A binder for this site must deal with a surface rich in positive charge, where lysine and arginines sit among aromatic rings, small polar groups and stretches of loop. Burying such charges costs them their water, so the problem is to offer partners while still fitting the shape. The target is a Dethiosulfovibrionaceae protein annotated as single-strand binding protein/primosomal replication protein n, and the binder is an antibody Fv.

Target: MERLVNDIYLSGVLHFVKGDTRGENRLGSYFEFSLKREYRDMDGSDRVDYLRMRAFDPEIIRWLEAQEENTPIWVAGELRSSLGSGRIYVLVKKVQVLNQL

Starting Fv: VH: QVQLQQSGTELKKPGASVKISCKATGYSITDFDIEWIKQRPGHGLEWIGEIDPDEGKLNYNENFKGKATFTANTSSNTVYMQLSSLTSEDSAVYYCARFGPEGSLDYWGQGTLVTVSA VL: DIVMTQSQKFMSTSVGDRVSVTCKASQNIKKYLAWYQEKPGQSPKTLIYSATSRVSGVPDRFTGSASGTDFTLTITNVQSEDLAEYFCQQVYTRTLTFGGGTKLEIK

Folding the sequences together gives this model.
Amino acid sequence: MERLVNDIYLSGVLHFVKGDTRGENRLGSYFEFSLKREYRDMDGSDRVDYLRMRAFDPEIIRWLEAQEENTPIWVAGELRSSLGSGRIYVLVKKVQVLNQL
Amino acid sequence: QVQLQQSGTELKKPGASVKISCKATGYSITDFDIEWIKQRPGHGLEWIGEIDPDEGKLNYNENFKGKATFTANTSSNTVYMQLSSLTSEDSAVYYCARFGPEGSLDYWGQGTLVTVSA
Amino acid sequence: DIVMTQSQKFMSTSVGDRVSVTCKASQNIKKYLAWYQEKPGQSPKTLIYSATSRVSGVPDRFTGSASGTDFTLTITNVQSEDLAEYFCQQVYTRTLTFGGGTKLEIK
Repeated sequence: MERLVNDIYLSGVLHFVKGDTRGENRLGSYFEFSLKREYRDMDGSDRVDYLRMRAFDPEIIRWLEAQEENTPIWVAGELRSSLGSGRIYVLVKKVQVLNQL
Repeated sequence: QVQLQQSGTELKKPGASVKISCKATGYSITDFDIEWIKQRPGHGLEWIGEIDPDEGKLNYNENFKGKATFTANTSSNTVYMQLSSLTSEDSAVYYCARFGPEGSLDYWGQGTLVTVSA
Repeated sequence: DIVMTQSQKFMSTSVGDRVSVTCKASQNIKKYLAWYQEKPGQSPKTLIYSATSRVSGVPDRFTGSASGTDFTLTITNVQSEDLAEYFCQQVYTRTLTFGGGTKLEIK
């Protein structure tokens, strides 16, 4: 039986939609934020994406809570869907600042 | 284009109930929270609470617990607020509004006037 | 709950002027603040999110700023269509709270 692949790598800026971002689901307590990505779309228009992110690791959550809005970051994780809505989010496995460039 | 369409004006007697609908077009209600807001003359805007259809959460302002009840019908893309045991203090314009991805209420319904009088 | 105070209920100004609408939070809310404009007979609309970020399509004469728990909406070159009530809202806690509003009159 082959292993299922689910690896997501993204960069963008931290966007905190609301101050109270804590929630719970079957995986446990999580911290939710957006990865804001500004880009030029295939049709030449300027676009902004707000990609839904959830972190469950307490160390990652503490790190996120210490960061400022618009901090440039890199995220590694996997795609998941919400149980109730089926809506897609990224389960964050790793995060770091991109300010060393 | 995103639009929130609310049900029409309500005239009620004290002790009755009212159910206000908020139908979304241009997006799925499971994508964003819907907030409910009360506006009385001289009282500004007052947050009643929110429904989060993604994880099924309901959050109520303490002042409206027992007064307001939120429900949703995802197949009709509509959220509802019921107000119970109406008094003259409940006479107001009520808004539904979407909490958008930028961090504010980016689309508002047109408002529903509720008048409670004997 | 966090109390949002807009100390001026009414302000009067003239076309071309600069006016500042203020809002004070009862505790630190970081940048979790939005500004709304409600014109007569219309639903509110967002002007500013994250304390300082202008919504697309909002004229650049509207500017949000923050210092500690003090937040300001500044309108430069005021126009007659800016006749409205302006509300701040904190979005930091689970209970979202609005300021009391400031009615701007244009003479």

Every structure and outcome here is a prediction, with no measured affinity behind it. Residues are numbered sequentially along each chain, not by an antibody scheme. Each design is built on the best so far, called the reference, and compared with it.

Problem: What happens with isoleucine in place of heavy-chain Phe99 and phenylalanine in place of light-chain Arg94?

Solution: The design is expected to be a much weaker binder. Phe99 lies against the target's Val17 and Lys18, and Arg94 forms a salt bridge with its Asp20. The new design has no reliable pose, so neither substitution can be singled out.

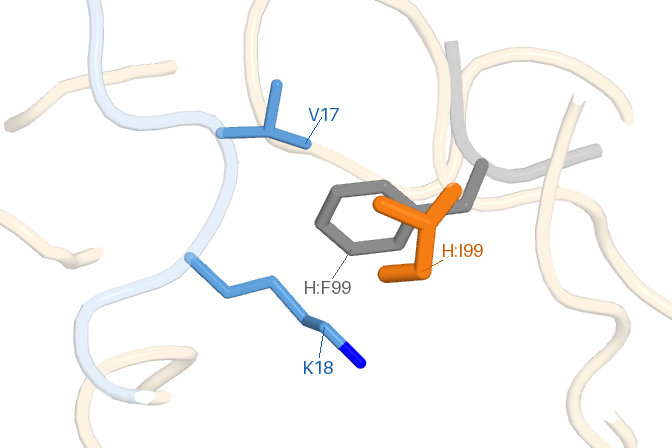
Isoleucine in place of heavy-chain Phe99 near target Val17 and Lys18, with the old side chain gray, the new orange and the target blue. Dashes in these pictures mark polar contacts in a single prediction; the discussion ignores those that don't recur across predictions.

Problem: What about proline in place of heavy-chain Asp54, arginine in place of heavy-chain Gly100 and valine in place of heavy-chain Gly103?

Solution: A much weaker binder is expected. Asp54, in CDR-H2, pairs with target Arg52 and Arg54 and hydrogen-bonds to Ser82 and Ser85, which proline's side chain cannot do. Both glycines, in CDR-H3, graze target Val17, so bulk may crowd them. No dependable pose emerges to check this.

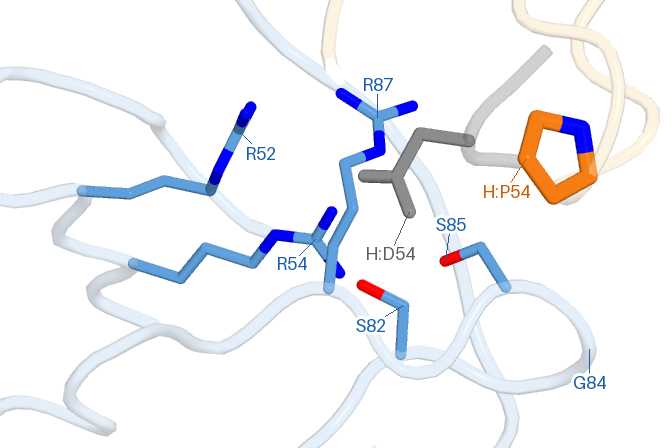
Proline in place of heavy-chain Asp54, with target Arg52, Arg54, Ser82 and Ser85.

Problem: How does the light chain take phenylalanine in place of Tyr32 and leucine in place of Val91?

Solution: This design is expected to be a stronger binder and becomes the reference. The ring still rests on target Phe16, Lys18 and Gly19, and position 91 keeps its backbone hydrogen bond to Gly19. Heavy-chain Glu35 loses a salt bridge to Lys18. A more hydrophobic fit is plausible, but the contacts do not explain the gain.

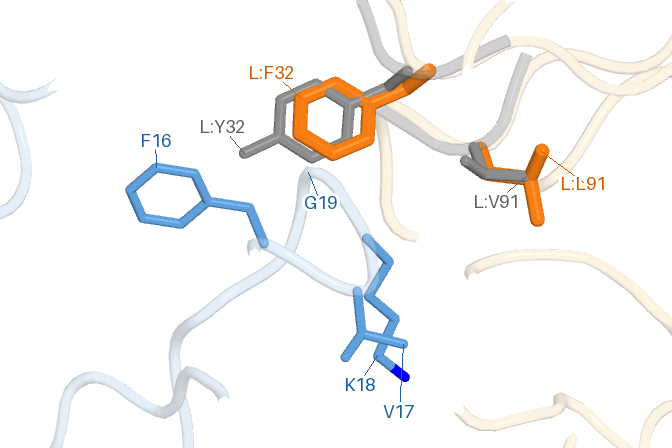
Phenylalanine and leucine in place of light-chain Tyr32 and Val91, beside target Phe16 through Gly19.

Problem: What does leucine in place of heavy-chain Phe99 do?

Solution: It gives what is expected to be a stronger binder, and is carried forward. Leucine covers target Val17 and Lys18 as the ring did, and heavy-chain Lys57 gains a hydrogen bond to the backbone of target Arg22. Leucine's shape may simply fit better.

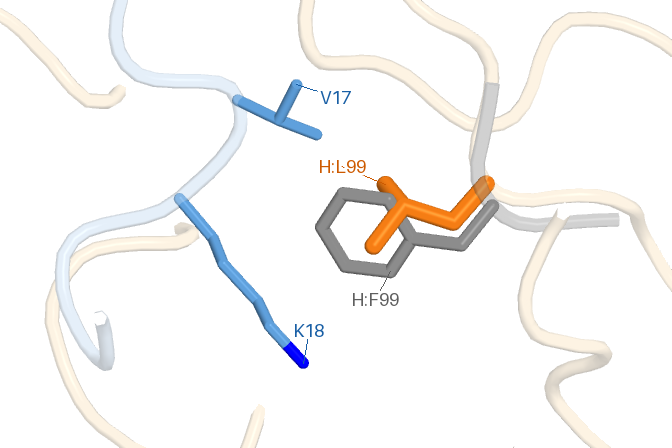
Leucine in place of heavy-chain Phe99, with target Val17 and Lys18.

Problem: What follows from arginine in place of heavy-chain Asp54 and serine in place of heavy-chain Gly100?

Solution: Expect a much weaker binder. The salt bridges to target Arg52 and Arg54 vanish, as do the serine hydrogen bonds, and the new positive charge sits near target Arg87. Charge reversal is the likely culprit, though Ser100, still just brushing target Val17, may contribute.

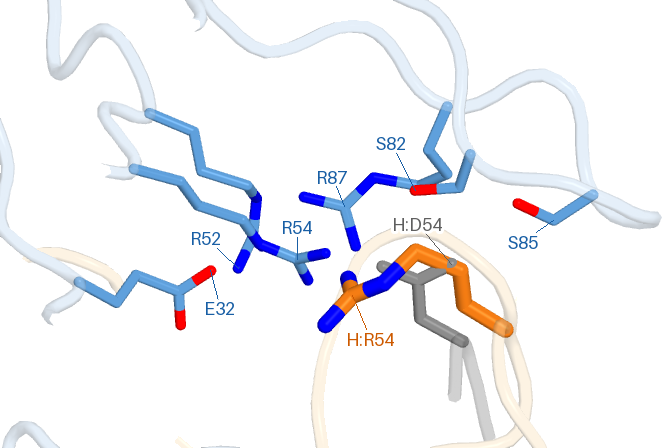
Arginine in place of heavy-chain Asp54, with target Arg52, Arg54 and Arg87.

Problem: How does isoleucine in place of both heavy-chain Glu102 and Gly103 fare?

Solution: The result is expected to be a much weaker binder. Glu102 lies on target Tyr50 and makes a backbone hydrogen bond to His15. Two branched side chains may distort this loop, but no trustworthy pose is found.

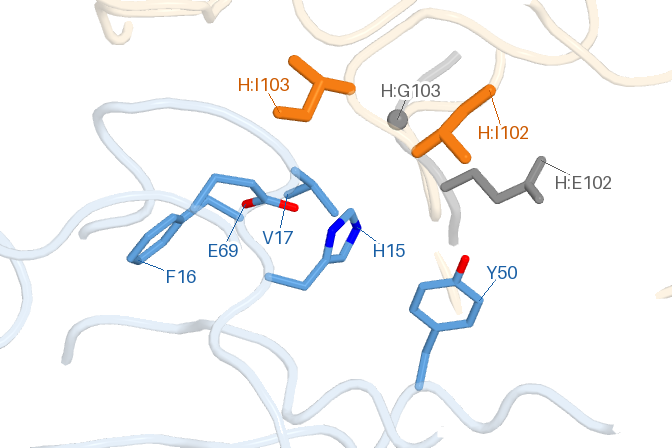
Isoleucines in place of heavy-chain Glu102 and Gly103, with target His15, Val17 and Tyr50.

Problem: What about glycine in place of heavy-chain Pro101?

Solution: A weaker binder is expected. The backbone hydrogen bond to target His15 survives, but the packing against Tyr50 goes. Proline probably supplies both a nonpolar surface and a stiffer loop.

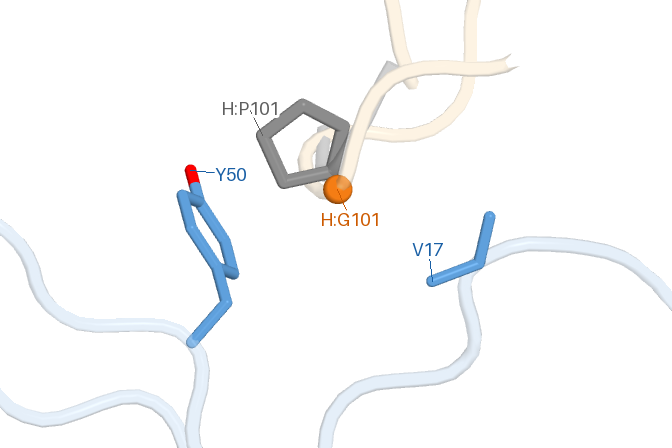
Glycine in place of heavy-chain Pro101, with target Val17 and Tyr50.

Problem: What comes of serine in place of heavy-chain Gly100 and arginine in place of light-chain Phe32?

Solution: The pair is expected to make a much weaker binder. Arginine keeps contact with target Phe16 but leaves Lys18 and Gly19. Heavy-chain Asp31 and Asp33 lose their salt bridges to target Arg87 and Lys18, although heavy-chain Glu35 regains its own. Serine's share is unclear.

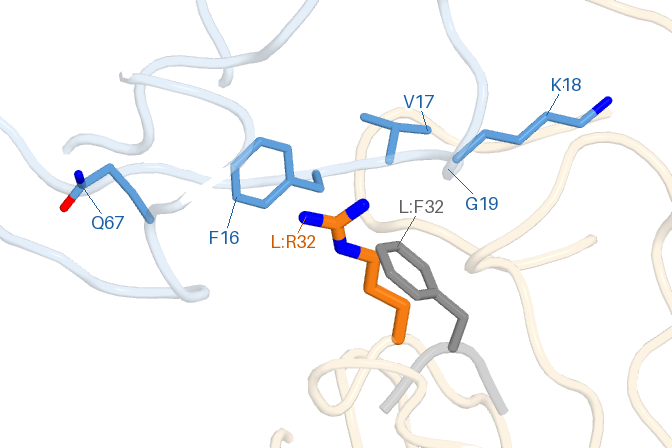
Arginine in place of light-chain Phe32, with target Phe16, Lys18 and Gly19.

Problem: What happens with methionine in place of heavy-chain Gly100 and serine in place of light-chain Tyr92?

Solution: This is expected to be a much weaker binder. Serine retains the backbone hydrogen bond to target Asp20, and methionine hardly reaches Val17. Heavy-chain Glu102 loses its bond to target His15, which suggests a disturbed CDR-H3.

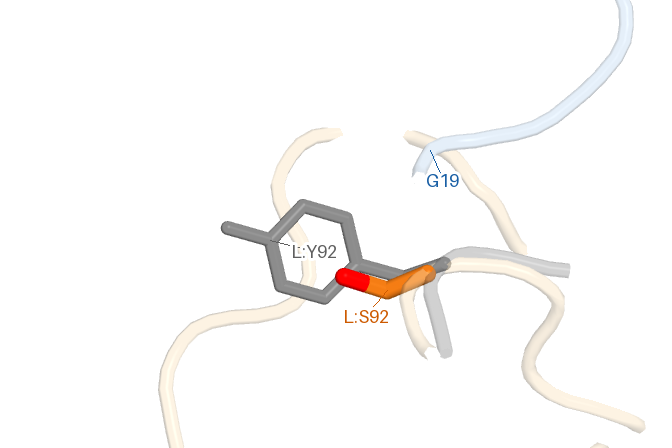
Serine in place of light-chain Tyr92, near target Gly19.

Problem: What about histidine in place of heavy-chain Glu102, methionine in place of heavy-chain Gly103 and glutamine in place of light-chain Leu91?

Solution: Together they are expected to yield a much weaker binder. The original residues all meet the target between His15 and Gly19. With no credible pose, the cause stays unresolved.

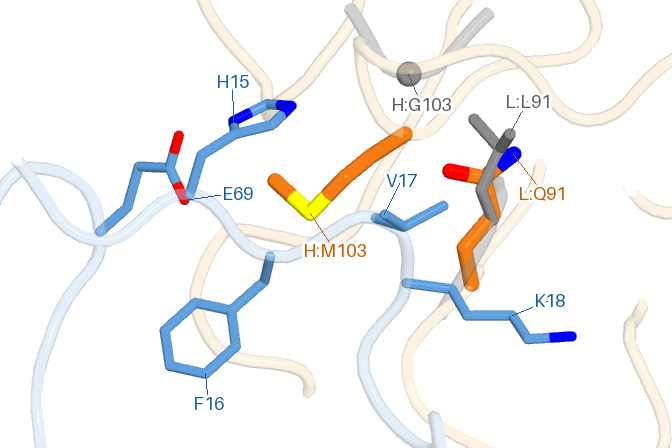
Methionine in place of heavy-chain Gly103 and glutamine in place of light-chain Leu91, with target His15 through Lys18.

Problem: How does the heavy chain respond to phenylalanine in place of Lys57 and alanine in place of Gly103?

Solution: A much weaker binder is the expectation. Phenylalanine trades the hydrogen bond to target Arg22 for packing on Gly23, and alanine presses on Val17. Heavy-chain Glu102 and Asp33 lose their links to target His15 and Lys18, so even a methyl group may nudge the loop.

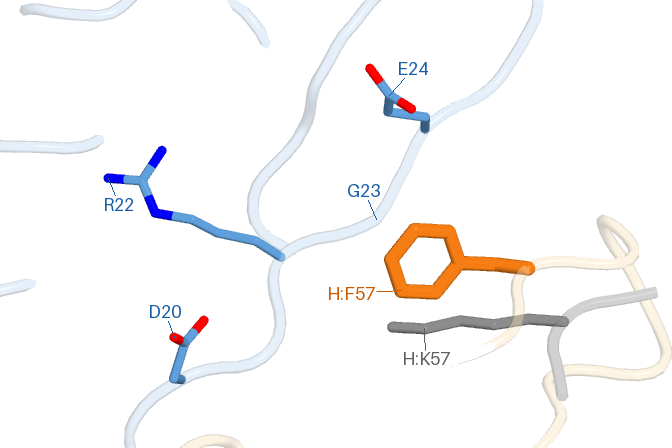
Phenylalanine in place of heavy-chain Lys57, with target Asp20, Arg22 and Gly23.

Problem: What do serine in place of light-chain Phe32 and lysine in place of light-chain Arg94 do?

Solution: The design is expected to be a weaker binder. Serine replaces the ring's broad packing with a hydrogen bond to the backbone of target Phe16. The pose shifts, and lysine sits away from target Asp20, pairing with Glu32 instead. Losing the ring may loosen the register.

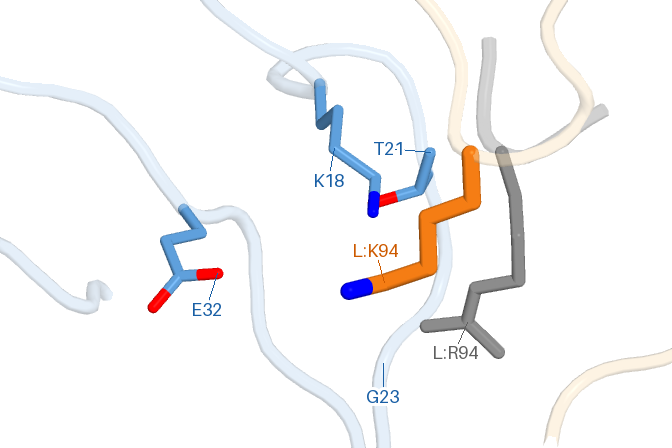
Lysine in place of light-chain Arg94 near target Lys18 and Glu32, with the old binder laid onto the new pose.

Problem: What about histidine in place of Phe32, valine in place of Leu91 and glycine in place of Arg94, all in the light chain?

Solution: Expect a much weaker binder. Histidine keeps the ring's contacts, but the backbone bond to target Gly19 moves from light-chain position 91 to Tyr92. Glycine gives up both packing and salt bridge at target Asp20, plausibly part of the cost.

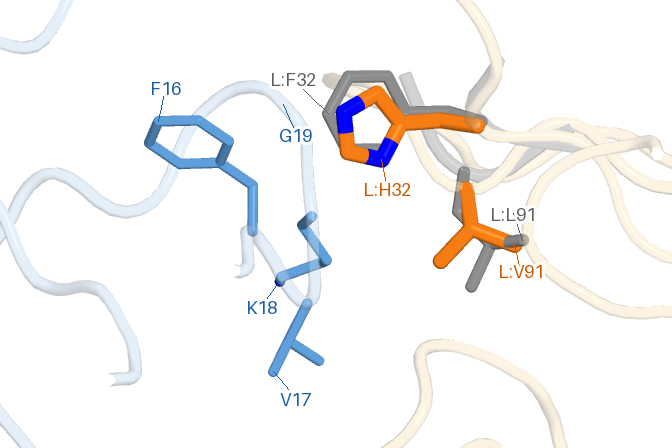
Histidine and valine in place of light-chain Phe32 and Leu91, with target Phe16 through Gly19.

Problem: What follows from threonine in place of heavy-chain Ser28, glutamate in place of heavy-chain Asp31 and lysine in place of light-chain Arg94?

Solution: This combination is expected to be a stronger binder and becomes the reference. Glu31 packs on target Arg87 without the former salt bridge and adds a backbone hydrogen bond to Arg52. Lys94 rests on target Asp20, whose salt bridge passes to heavy-chain Lys57. Thr28 makes no lasting contact. The credit cannot be divided.

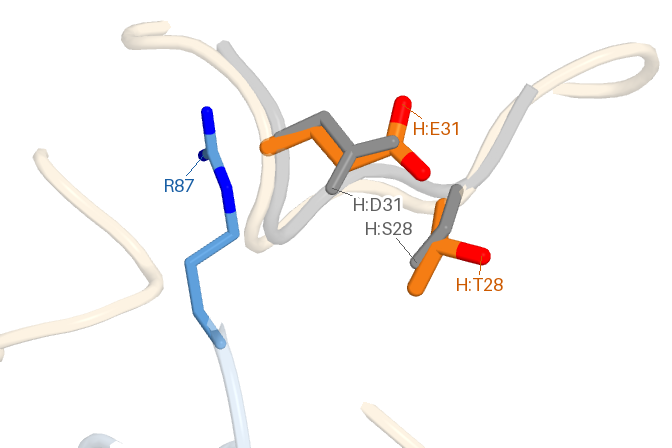
Glutamate and threonine in place of heavy-chain Asp31 and Ser28, with target Arg87.

Problem: How does proline in place of heavy-chain Leu99 fare?

Solution: It is expected to make a much weaker binder. The packing on target Val17 and Lys18 disappears, and heavy-chain Glu55 loses its hydrogen bond to target Ser82. Proline probably reaches too little and constrains the backbone.

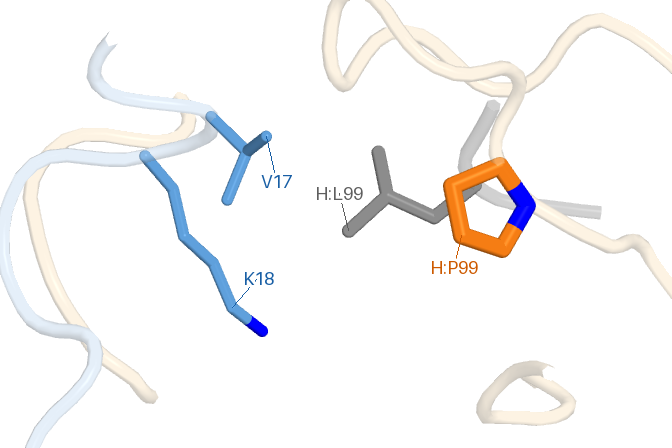
Proline in place of heavy-chain Leu99, with target Val17 and Lys18.

Problem: What about isoleucine in place of heavy-chain Glu50, glutamine in place of heavy-chain Asp54 and glutamate in place of light-chain Tyr92?

Solution: A much weaker binder is expected. Neutralizing the two acids removes salt bridges to target Lys18 and Arg54. Glu92 makes a backbone bond to target Asp20, which swaps its salt bridge from heavy-chain Lys57 to light-chain Lys94. The lost acids probably matter most.

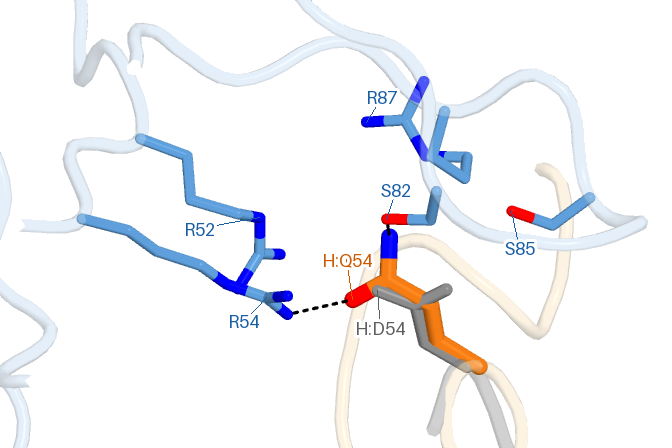
Glutamine in place of heavy-chain Asp54, with target Arg54, Ser82 and Arg87.

The best design carries heavy-chain Thr28, Glu31 and Leu99 with light-chain Phe32, Leu91 and Lys94. It is expected to be a much stronger binder than the starting Fv, and its interface is modelled with confidence.

Final Fv: VH: QVQLQQSGTELKKPGASVKISCKATGYTITEFDIEWIKQRPGHGLEWIGEIDPDEGKLNYNENFKGKATFTANTSSNTVYMQLSSLTSEDSAVYYCARLGPEGSLDYWGQGTLVTVSA VL: DIVMTQSQKFMSTSVGDRVSVTCKASQNIKKFLAWYQEKPGQSPKTLIYSATSRVSGVPDRFTGSASGTDFTLTITNVQSEDLAEYFCQQLYTKTLTFGGGTKLEIK

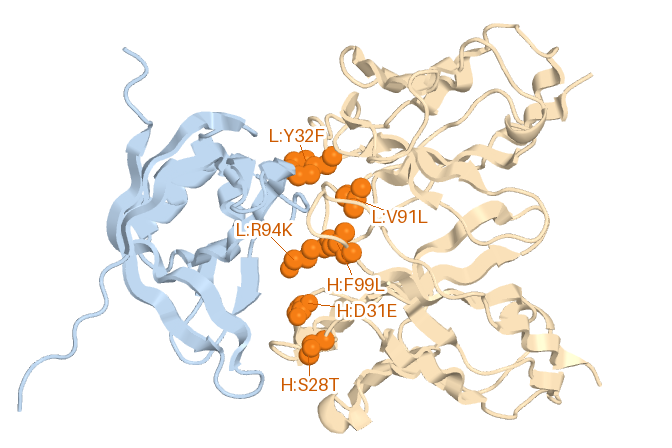
The final complex, with the target pale blue, the binder pale orange and side chains that differ from the start as orange spheres.

The predictions favor acids facing the target's positive charges: heavy-chain Asp33 and Glu50 at Lys18, Asp54 and Glu55 at Arg54, and Glu31 alongside Arg87. Target Asp20 suits lysines at heavy-chain 57 and light-chain 94. The target's Phe16 to Gly19 stretch wants nonpolar company from heavy-chain Leu99 and light-chain Phe32, with a backbone bond from light-chain Leu91. Heavy-chain Pro101 and Glu102 hold target His15 and Tyr50.

The clearest things to avoid are proline at heavy-chain 99 and glycine at 101. Removing the acid at heavy-chain 54, putting a polar residue at light-chain 32 or enlarging heavy-chain Gly100 or Gly103 also looks unfavorable, though each was tried only alongside other substitutions.